# Designing a minibinder against a Paramecium histidine kinase

The target is a histidine kinase from Paramecium, possibly a single domain of it.

Target sequence: MQGKKVLVADDEPFAQNLLKMLYGALQVECVVVSNGKEALEAYQQSPNFVHVLMDIHMPVMDGYDVNAQINSQSAKQIRAHEKAKGLPRCKILGLSGDGDPKTKAACITAGMDDLLVKPLKKDQLSQFL

Starting binder sequence: MSRRARYVLRELAGVSETAYERVGSVREVMRMFRELVEAALGSEEDIEEVLRLLEEELERIAQ

Folding the sequences together gives this model.
């Protein structure tokens, strides 16, 4: 198969289906997992992805967003895996509901390359393929 | 409408132009959107309101 492949971590079924539709429009295979732990496991099994897209959930009013913390840890672990195995750096993109500069900085510190802001457009996704 | 319905509306409205450019038909984009919206929402009132607003947006794009 000569098609490009991306890894997507998002636990929300609507977001999963929307992303499959968008990447399908770009003729890109989309491997979807529900969280950053599964993303790390999939990457460790097969590191041949054009990029990894990790959904970043912002903290809610009375709580801590566990998915945002887990996905940041998984980005760090992917980077550690690449270093340990001598693999080339895979592009890792965060996906968030807002473009808060603090959220972007946290993503970069965690080892991600950029933060994309919802709603995603085809032109944004094709830019990273 | 509910918080989830507003989220679904915002996400699909944001990709409406891209979807229309690929498909070339408001009717076909709406068929695809109905599947996504019906899978995401449980309230018939919310489903129909979201779809009505999306169709209005697509009709503007198609002009």
């Amino acid at each position: 198969m000569q098609g490009k492949k991306v890894l997507v971590a998002d636990d929300e079924p609507f977001a999963q289906n929307l992303l499959k539709m968008l990447y399908g429009a770009l003729q890109v295979e989309c491997v979807v997992v529900s969280n950053g732990k599964e993303a790390l496991e999939a990457y460790q099994q097969s590191p041949n992805f054009v990029h990894v897209l990790m959904d970043i959930h912002m903290p809610v009013m009375d709580g801590y967003d566990v998915n945002a913390q887990i996905n940041s840890q998984s980005a760090k672990q992917i980077r550690a895996h690449e270093k340990a195995k001598g693999l080339p750096r895979c592009k890792i993109l965060g996906l968030s509901g807002d473009g808060d500069p603090k959220t972007k900085a946290a993503c970069i510190t965690a080892g991600m390359d950029d933060l994309l802001v919802k709603p995603l457009k085809k032109d944004q996704l094709s830019q990273f393929l | 409408m509910s918080r989830r319905a507003r989220y679904v509306l915002r996400e699909l409205a944001g990709v409406s132009e891209t979807a229309y450019e690929r498909v070339g038909s408001v009717r076909e984009v709406m068929r695809m959107f109905r599947e996504l919206v019906e899978a995401a929402l449980g309230s018939e009132e919310d489903i129909e309101e979201v779809l009505r607003l999306l169709e209005e947006e697509l009709e503007r794009i198609a002009q």

All structures and outcomes here are computed rather than measured, so read every effect on binding as a prediction.

1. For binding to the target, is the binder variant Val15Leu an upgrade or a downgrade? Prediction: A downgrade. In the starting design, which is the initial reference, Val15 on helix 1 rests against target Leu22. Leucine is also hydrophobic but larger, and may not fit. The variant cannot be placed reliably on the target, so its contacts are unknown.

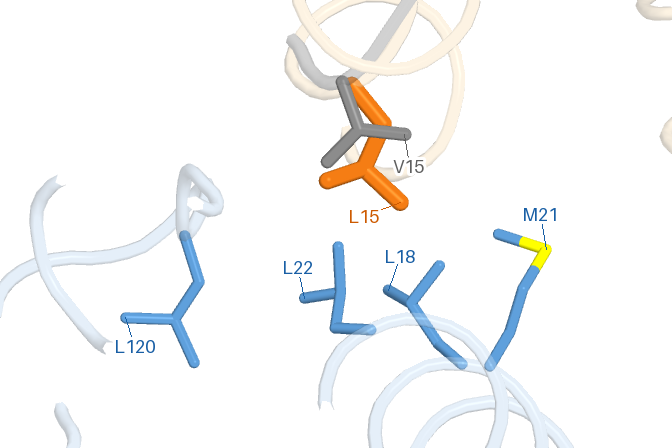
Val15Leu near target Leu18, Met21, Leu22 and Leu120, with the old side chain gray, the new one orange and target residues blue. Throughout, dashed lines are the polar contacts of just the one model drawn; some don't hold up in repeat predictions, and the text doesn't count them.

2. If Arg4Asn/Gly14Val were made, would binding suffer? Prediction: Yes, it would. On helix 1, Arg4 forms a salt bridge with target Glu12, while Gly14 grazes target Pro119 and Lys121. No dependable complex emerges for the variant. The lost positive charge, the added bulk at position 14, or both could be responsible.

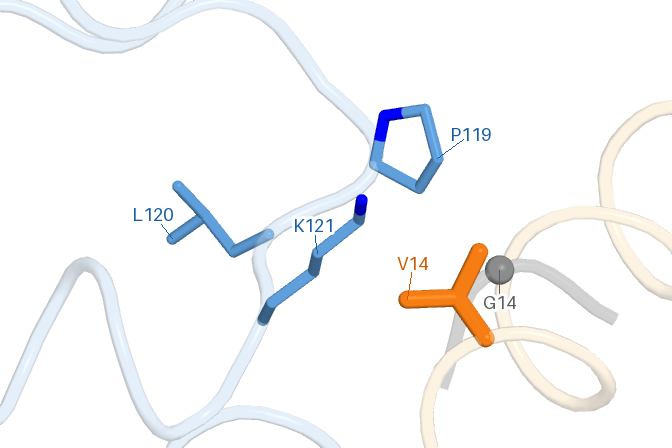
Gly14Val beside target Pro119, Leu120 and Lys121.

3. Is Ser16Ala/Val29Thr an upgrade over the reference for binding? Prediction: Yes, it is an upgrade, and both substitutions enter the new reference. Neither position 16 on helix 1 nor position 29 on helix 2 touches the target consistently, before or after, so contacts do not explain the gain.

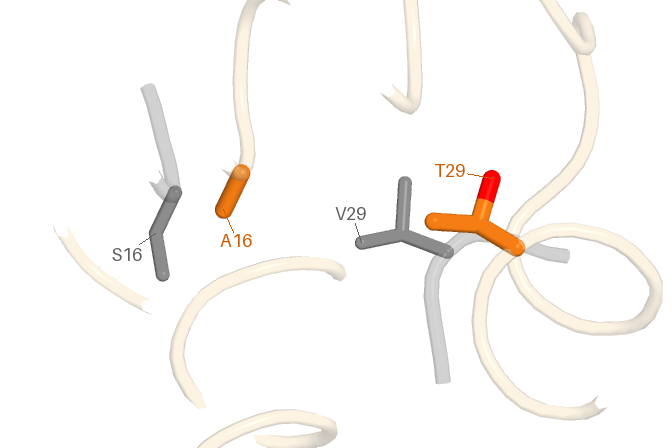
Ser16Ala/Val29Thr, with no target residue close enough to draw.

4. In terms of binding, is Thr18Trp/Phe33Gly an improvement or a regression? Prediction: Neither; it performs on par, and the reference stays. Thr18 on helix 1 touches target Lys122, and tryptophan extends that reach to target Leu22, Ala25 and Leu26. On helix 2, glycine gives up the contact between Phe33 and target Met21. A gain and a loss may cancel.

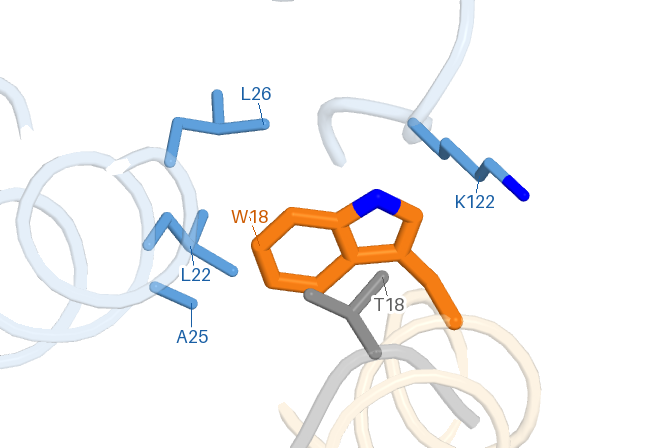
Thr18Trp with target Leu22, Ala25, Leu26 and Lys122.

5. A binder at least as good as the reference is needed. Does Glu11Lys/Leu36Pro clear that bar? Prediction: No, it falls far short. Glu11 on helix 1 lies against target Phe14, Lys118 and Pro119, and Leu36 on helix 2 meets target Asn17. The variant's placement is uncertain. Lysine may repel target Lys118, and proline may disrupt helix 2.

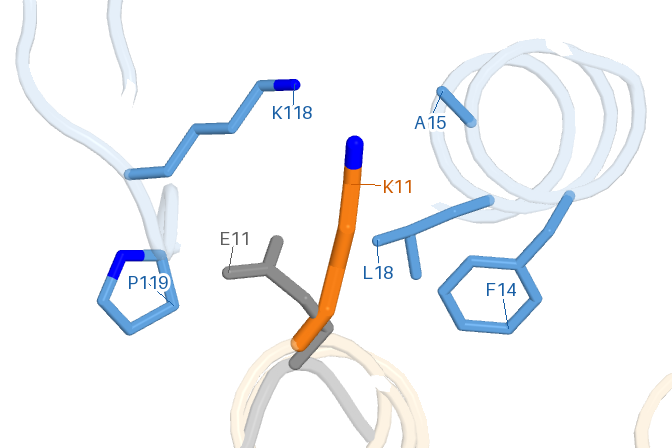
Glu11Lys, laid onto the earlier design's pose, near target Phe14, Lys118 and Pro119.

6. For binding, is Tyr7Asp/Glu21Asp an upgrade or a downgrade? Prediction: A downgrade. On helix 1, Tyr7 leans on target Phe14 and Glu21 forms a salt bridge with target Lys122. The variant has no trustworthy bound arrangement. Aspartate removes the aromatic ring at position 7, and at position 21 it keeps the charge but may lack the reach.

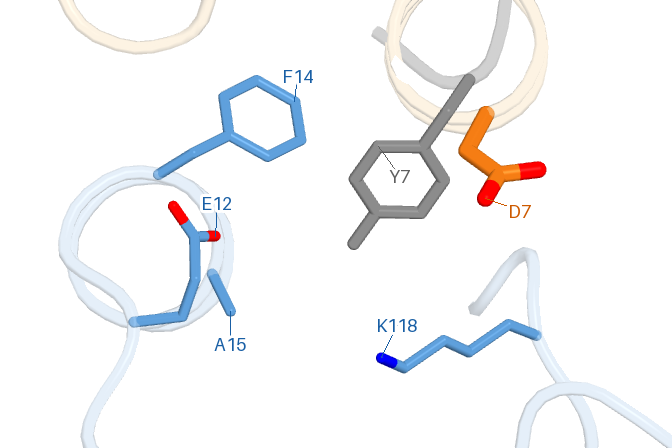
Tyr7Asp with target Glu12, Phe14, Ala15 and Lys118.

7. If Tyr7Arg/Glu11Met were made, would binding suffer? Prediction: Yes, severely. Both original binder residues touch target Phe14, and where their replacements sit is unresolved. The pair removes a ring and makes this stretch more positive, which may suit neither target Phe14 nor nearby target Lys118.

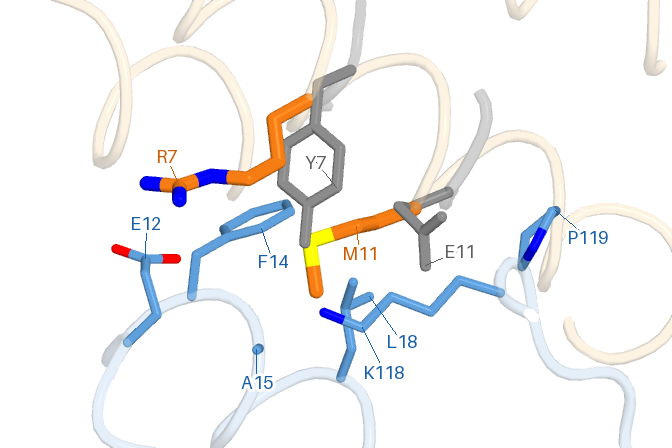
Tyr7Arg/Glu11Met near target Glu12, Phe14, Lys118 and Pro119.

8. Is Leu12Glu/Val15Met an upgrade over the reference? Prediction: No, it is a large downgrade. Leu12 and Val15 on helix 1 make hydrophobic contacts with target Phe14 and Leu22, respectively. The variant finds no convincing fit. Burying a charge beside an aromatic ring is probably costly, and the longer methionine may add crowding.

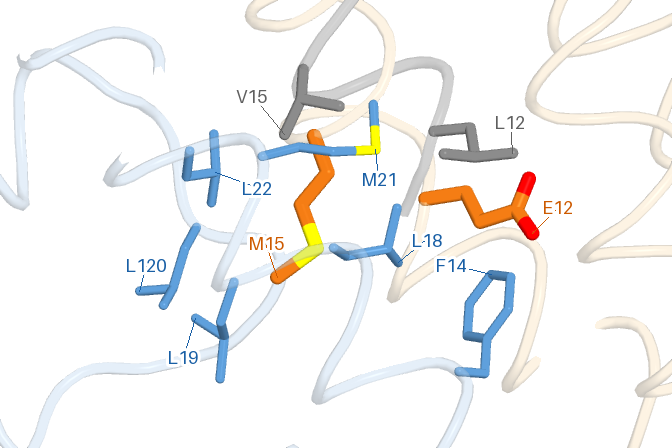
Leu12Glu/Val15Met near target Phe14, Leu18, Met21 and Leu22.

9. In terms of binding, is Arg4Asn/Glu21Thr an improvement or a regression? Prediction: A large regression. Binder Arg4 and Glu21 form salt bridges near opposite ends of helix 1, with target Glu12 and Lys122. Neutral replacements can form neither bridge, which may be why the variant lacks a well-defined position on the target.

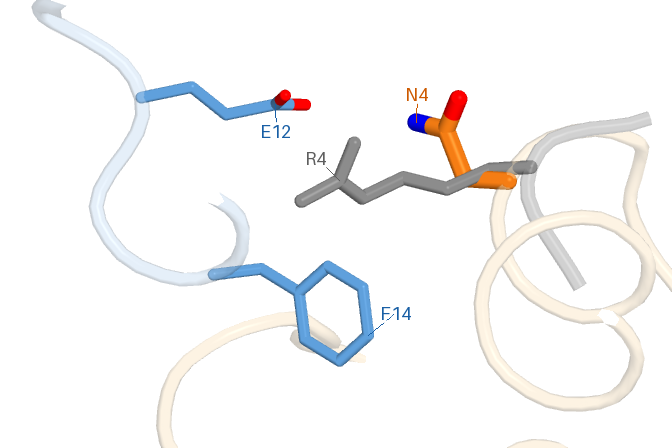
Arg4Asn beside target Glu12 and Phe14.

10. Does Val8Gly/Leu36Phe clear the bar of binding at least as well as the reference? Prediction: No, it misses by a wide margin. Binder Val8 touches target Phe14 and binder Leu36 touches target Asn17, but the new contacts cannot be assigned. Glycine removes a hydrophobic side chain and may loosen helix 1, while phenylalanine may be an awkward shape for position 36.

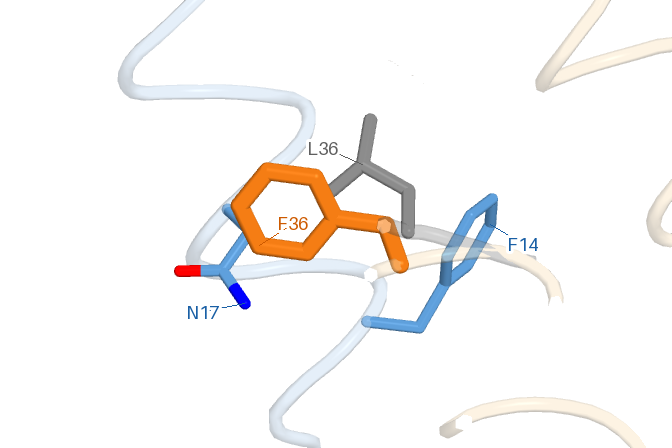
Leu36Phe, laid onto the earlier design's pose, with target Phe14 and Asn17.

11. For binding, is Arg22Ile an upgrade or a downgrade? Prediction: A large upgrade, and this variant becomes the reference. Arg22 on helix 1 contacts target Ala25, whereas isoleucine nestles against target Ala25, Leu26 and Lys122. It probably suits this largely nonpolar patch better, and it removes a positive charge near the target lysine. Elsewhere, binder Tyr7 gains contact with target Glu12, binder Leu12 reaches target Leu18, and binder Thr18 hydrogen-bonds to the backbone of target Leu120.

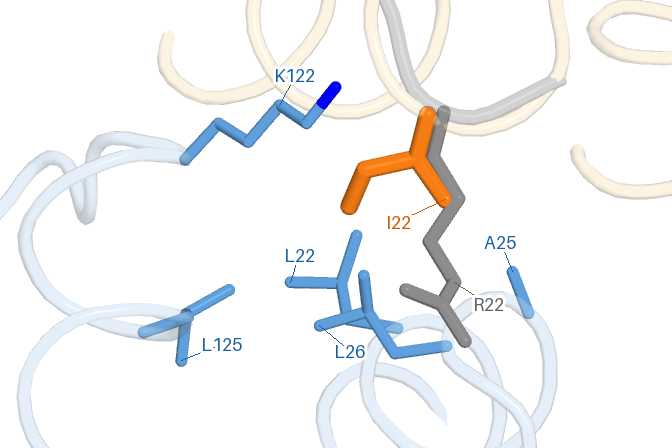
Arg22Ile, with the old binder laid onto the new pose, near target Leu22, Ala25, Leu26, Lys122 and Leu125.

12. If Leu12Tyr/Val15Glu were made, would binding suffer? Prediction: Yes, greatly. Tyrosine keeps leucine's contact with target Phe14 but loses target Leu18. Glutamate touches that leucine, as valine does, and adds target Pro119, placing a charge in nonpolar surroundings that probably disfavor it. The salt bridge from binder Arg4 to target Glu12 also disappears, as does the contact of binder Glu11 with target Phe14.

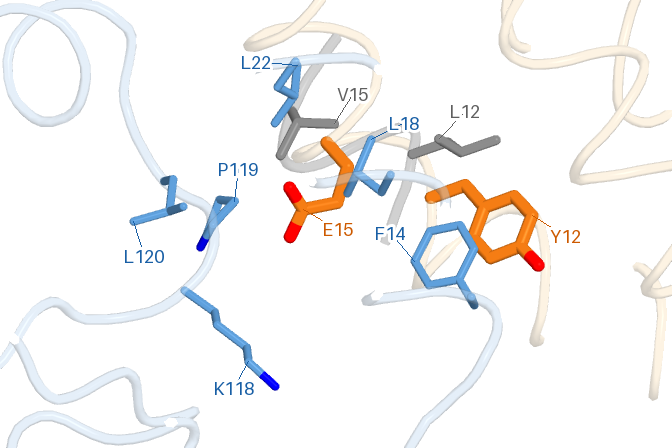
Leu12Tyr/Val15Glu near target Phe14, Leu18, Leu22 and Pro119.

13. Is Glu11Gln/Leu36Tyr an upgrade over the reference? Prediction: No, it is a downgrade. Binder Glu11 touches target Phe14 and forms a salt bridge with target Lys118, while neutral glutamine only brushes target Leu18. Tyrosine retains leucine's contacts with target Asn17, Leu18 and Met21, and adds packing and a hydrogen bond to the backbone at target Phe14. These additions apparently fail to offset the losses, which include the salt bridge from binder Arg4.

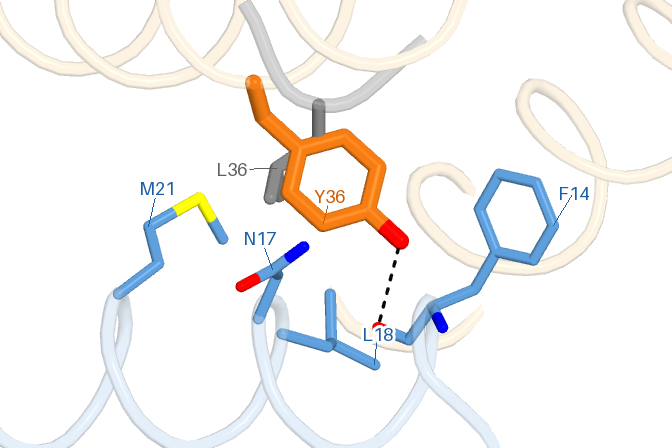
Leu36Tyr with target Phe14, Asn17, Leu18 and Met21.

14. In terms of binding, is Ala19Arg an improvement or a regression? Prediction: A large regression. Ala19 on helix 1 scarcely reaches target Leu22, while arginine lies against target Ala25. Some contacts form elsewhere, but those that binder Tyr7, Leu12 and Thr18 gain with Arg22Ile vanish, suggesting that the long side chain shifts the helix on the target.

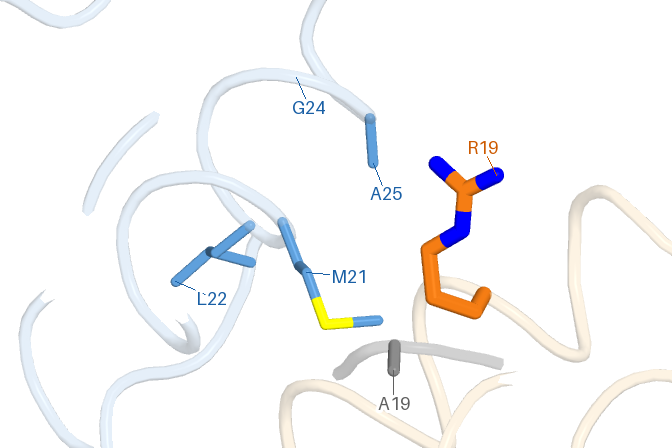
Ala19Arg with target Met21, Leu22, Gly24 and Ala25.

15. The bar is binding at least as good as the reference's. Does Val23Ile clear it? Prediction: Yes, it roughly matches the reference, which stays unchanged. Valine and isoleucine at this helix 1 position both just skim target Ala25, so the extra carbon seems to matter little.

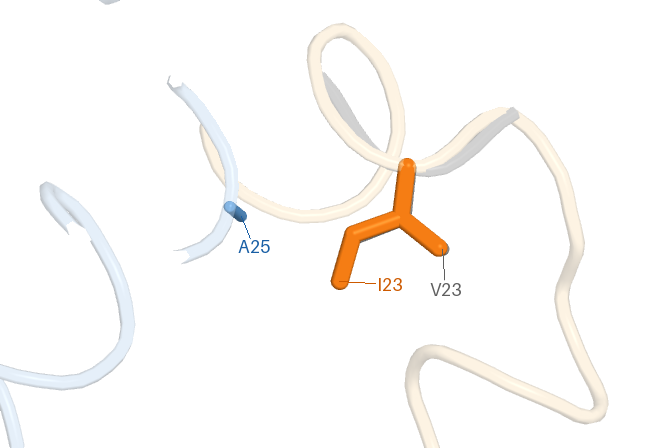
Val23Ile beside target Ala25.

16. For binding, is Val23Arg/Leu36Tyr an upgrade or a downgrade? Prediction: A large downgrade. Arginine loses valine's faint contact with target Ala25, and tyrosine trades target Met21 for Phe14 while keeping Asn17 and Leu18. Despite new contacts elsewhere, binder Tyr7, Leu12 and Thr18 again lose their added interactions. Either larger side chain could be displacing the binder.

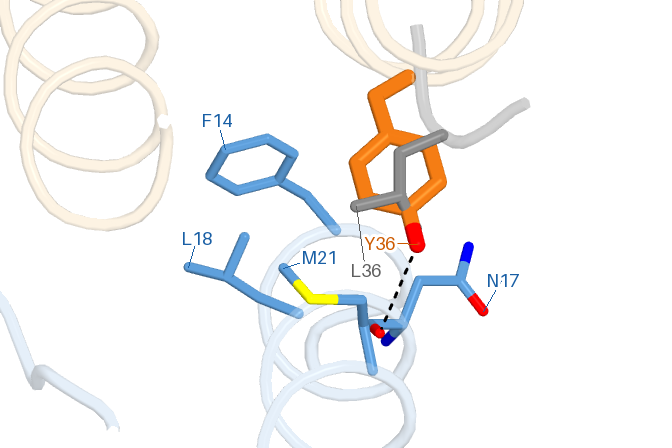
Leu36Tyr near target Phe14, Asn17, Leu18 and Met21.

17. If Leu12Phe/Glu17Phe were made, would binding suffer? Prediction: Yes, badly. Binder Phe12 keeps leucine's contacts with target Phe14 and Leu18 and adds Met21. Further along helix 1, Phe17 loses glutamate's light touch on target Lys121, and Thr18 loses its hydrogen bond to the backbone of target Lys122. Crowding at position 12 or an exposed ring at 17 may contribute, but the contacts do not fully explain so large a drop.

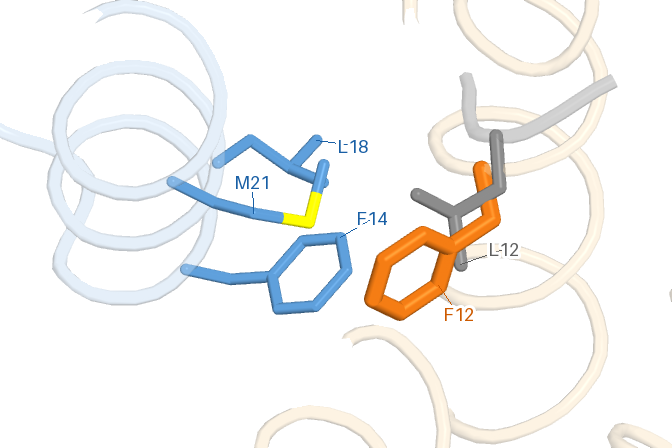
Leu12Phe with target Phe14, Leu18 and Met21.

18. Is Leu36Gln an upgrade over the reference? Prediction: No, it is a large downgrade. Glutamine still touches target Asn17 and Met21 and adds a hydrogen bond to that asparagine's backbone. However, both it and binder Leu12 lose contact with target Leu18. The polar bond appears to be a poor exchange for leucine's hydrophobic fit.

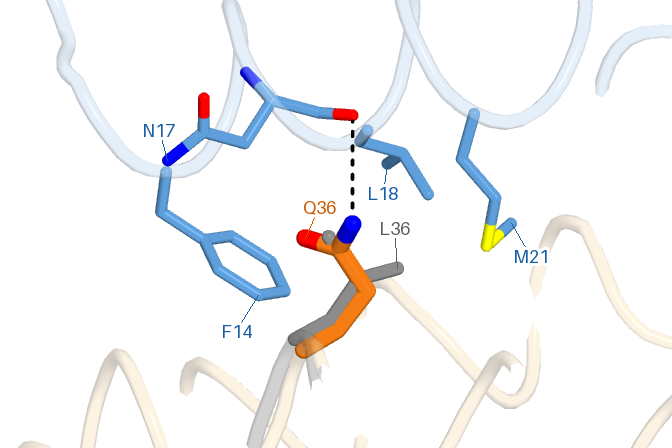
Leu36Gln with target Phe14, Asn17, Leu18 and Met21.

The best design overall carries Ser16Ala/Arg22Ile/Val29Thr. It is predicted to bind far better than the start, and its interface is modelled with confidence.

Final binder sequence: MSRRARYVLRELAGVAETAYEIVGSVRETMRMFRELVEAALGSEEDIEEVLRLLEEELERIAQ

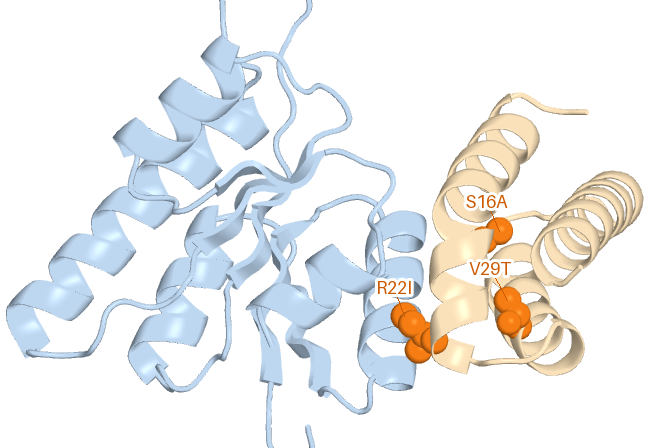
The final complex, with the target pale blue, the binder pale orange and the Ser16Ala/Arg22Ile/Val29Thr side chains as orange spheres.

For this target, the predictions favor a closely fitting hydrophobic face. Binder Tyr7, Val8 and Leu12 gather around target Phe14, binder Leu12, Val15 and Leu36 cover target Leu18, and binder Met32, Phe33 and Leu36 meet target Met21. The clearest single gain is isoleucine at binder position 22, against target Ala25, Leu26 and Lys122.

Around that face, they favor complementary polar groups: a positive Arg4 for target Glu12, a negative Glu11 for target Lys118, and Thr18 hydrogen-bonding to the target backbone at Leu120 and Lys122. These binder positions change only in paired substitutions, so their individual worth is an inference.

Single substitutions argue against leucine at binder position 15, arginine at 19 and glutamine at 36. Paired ones suggest also avoiding negative charge at 12 and 15, aromatic rings at 12 and 36, loss of the ring at 7, and helix breakers at 8 and 36. Added bulk often brings new contacts without improving predicted binding, so the favored side chains are those that fit while preserving the rest of the interface.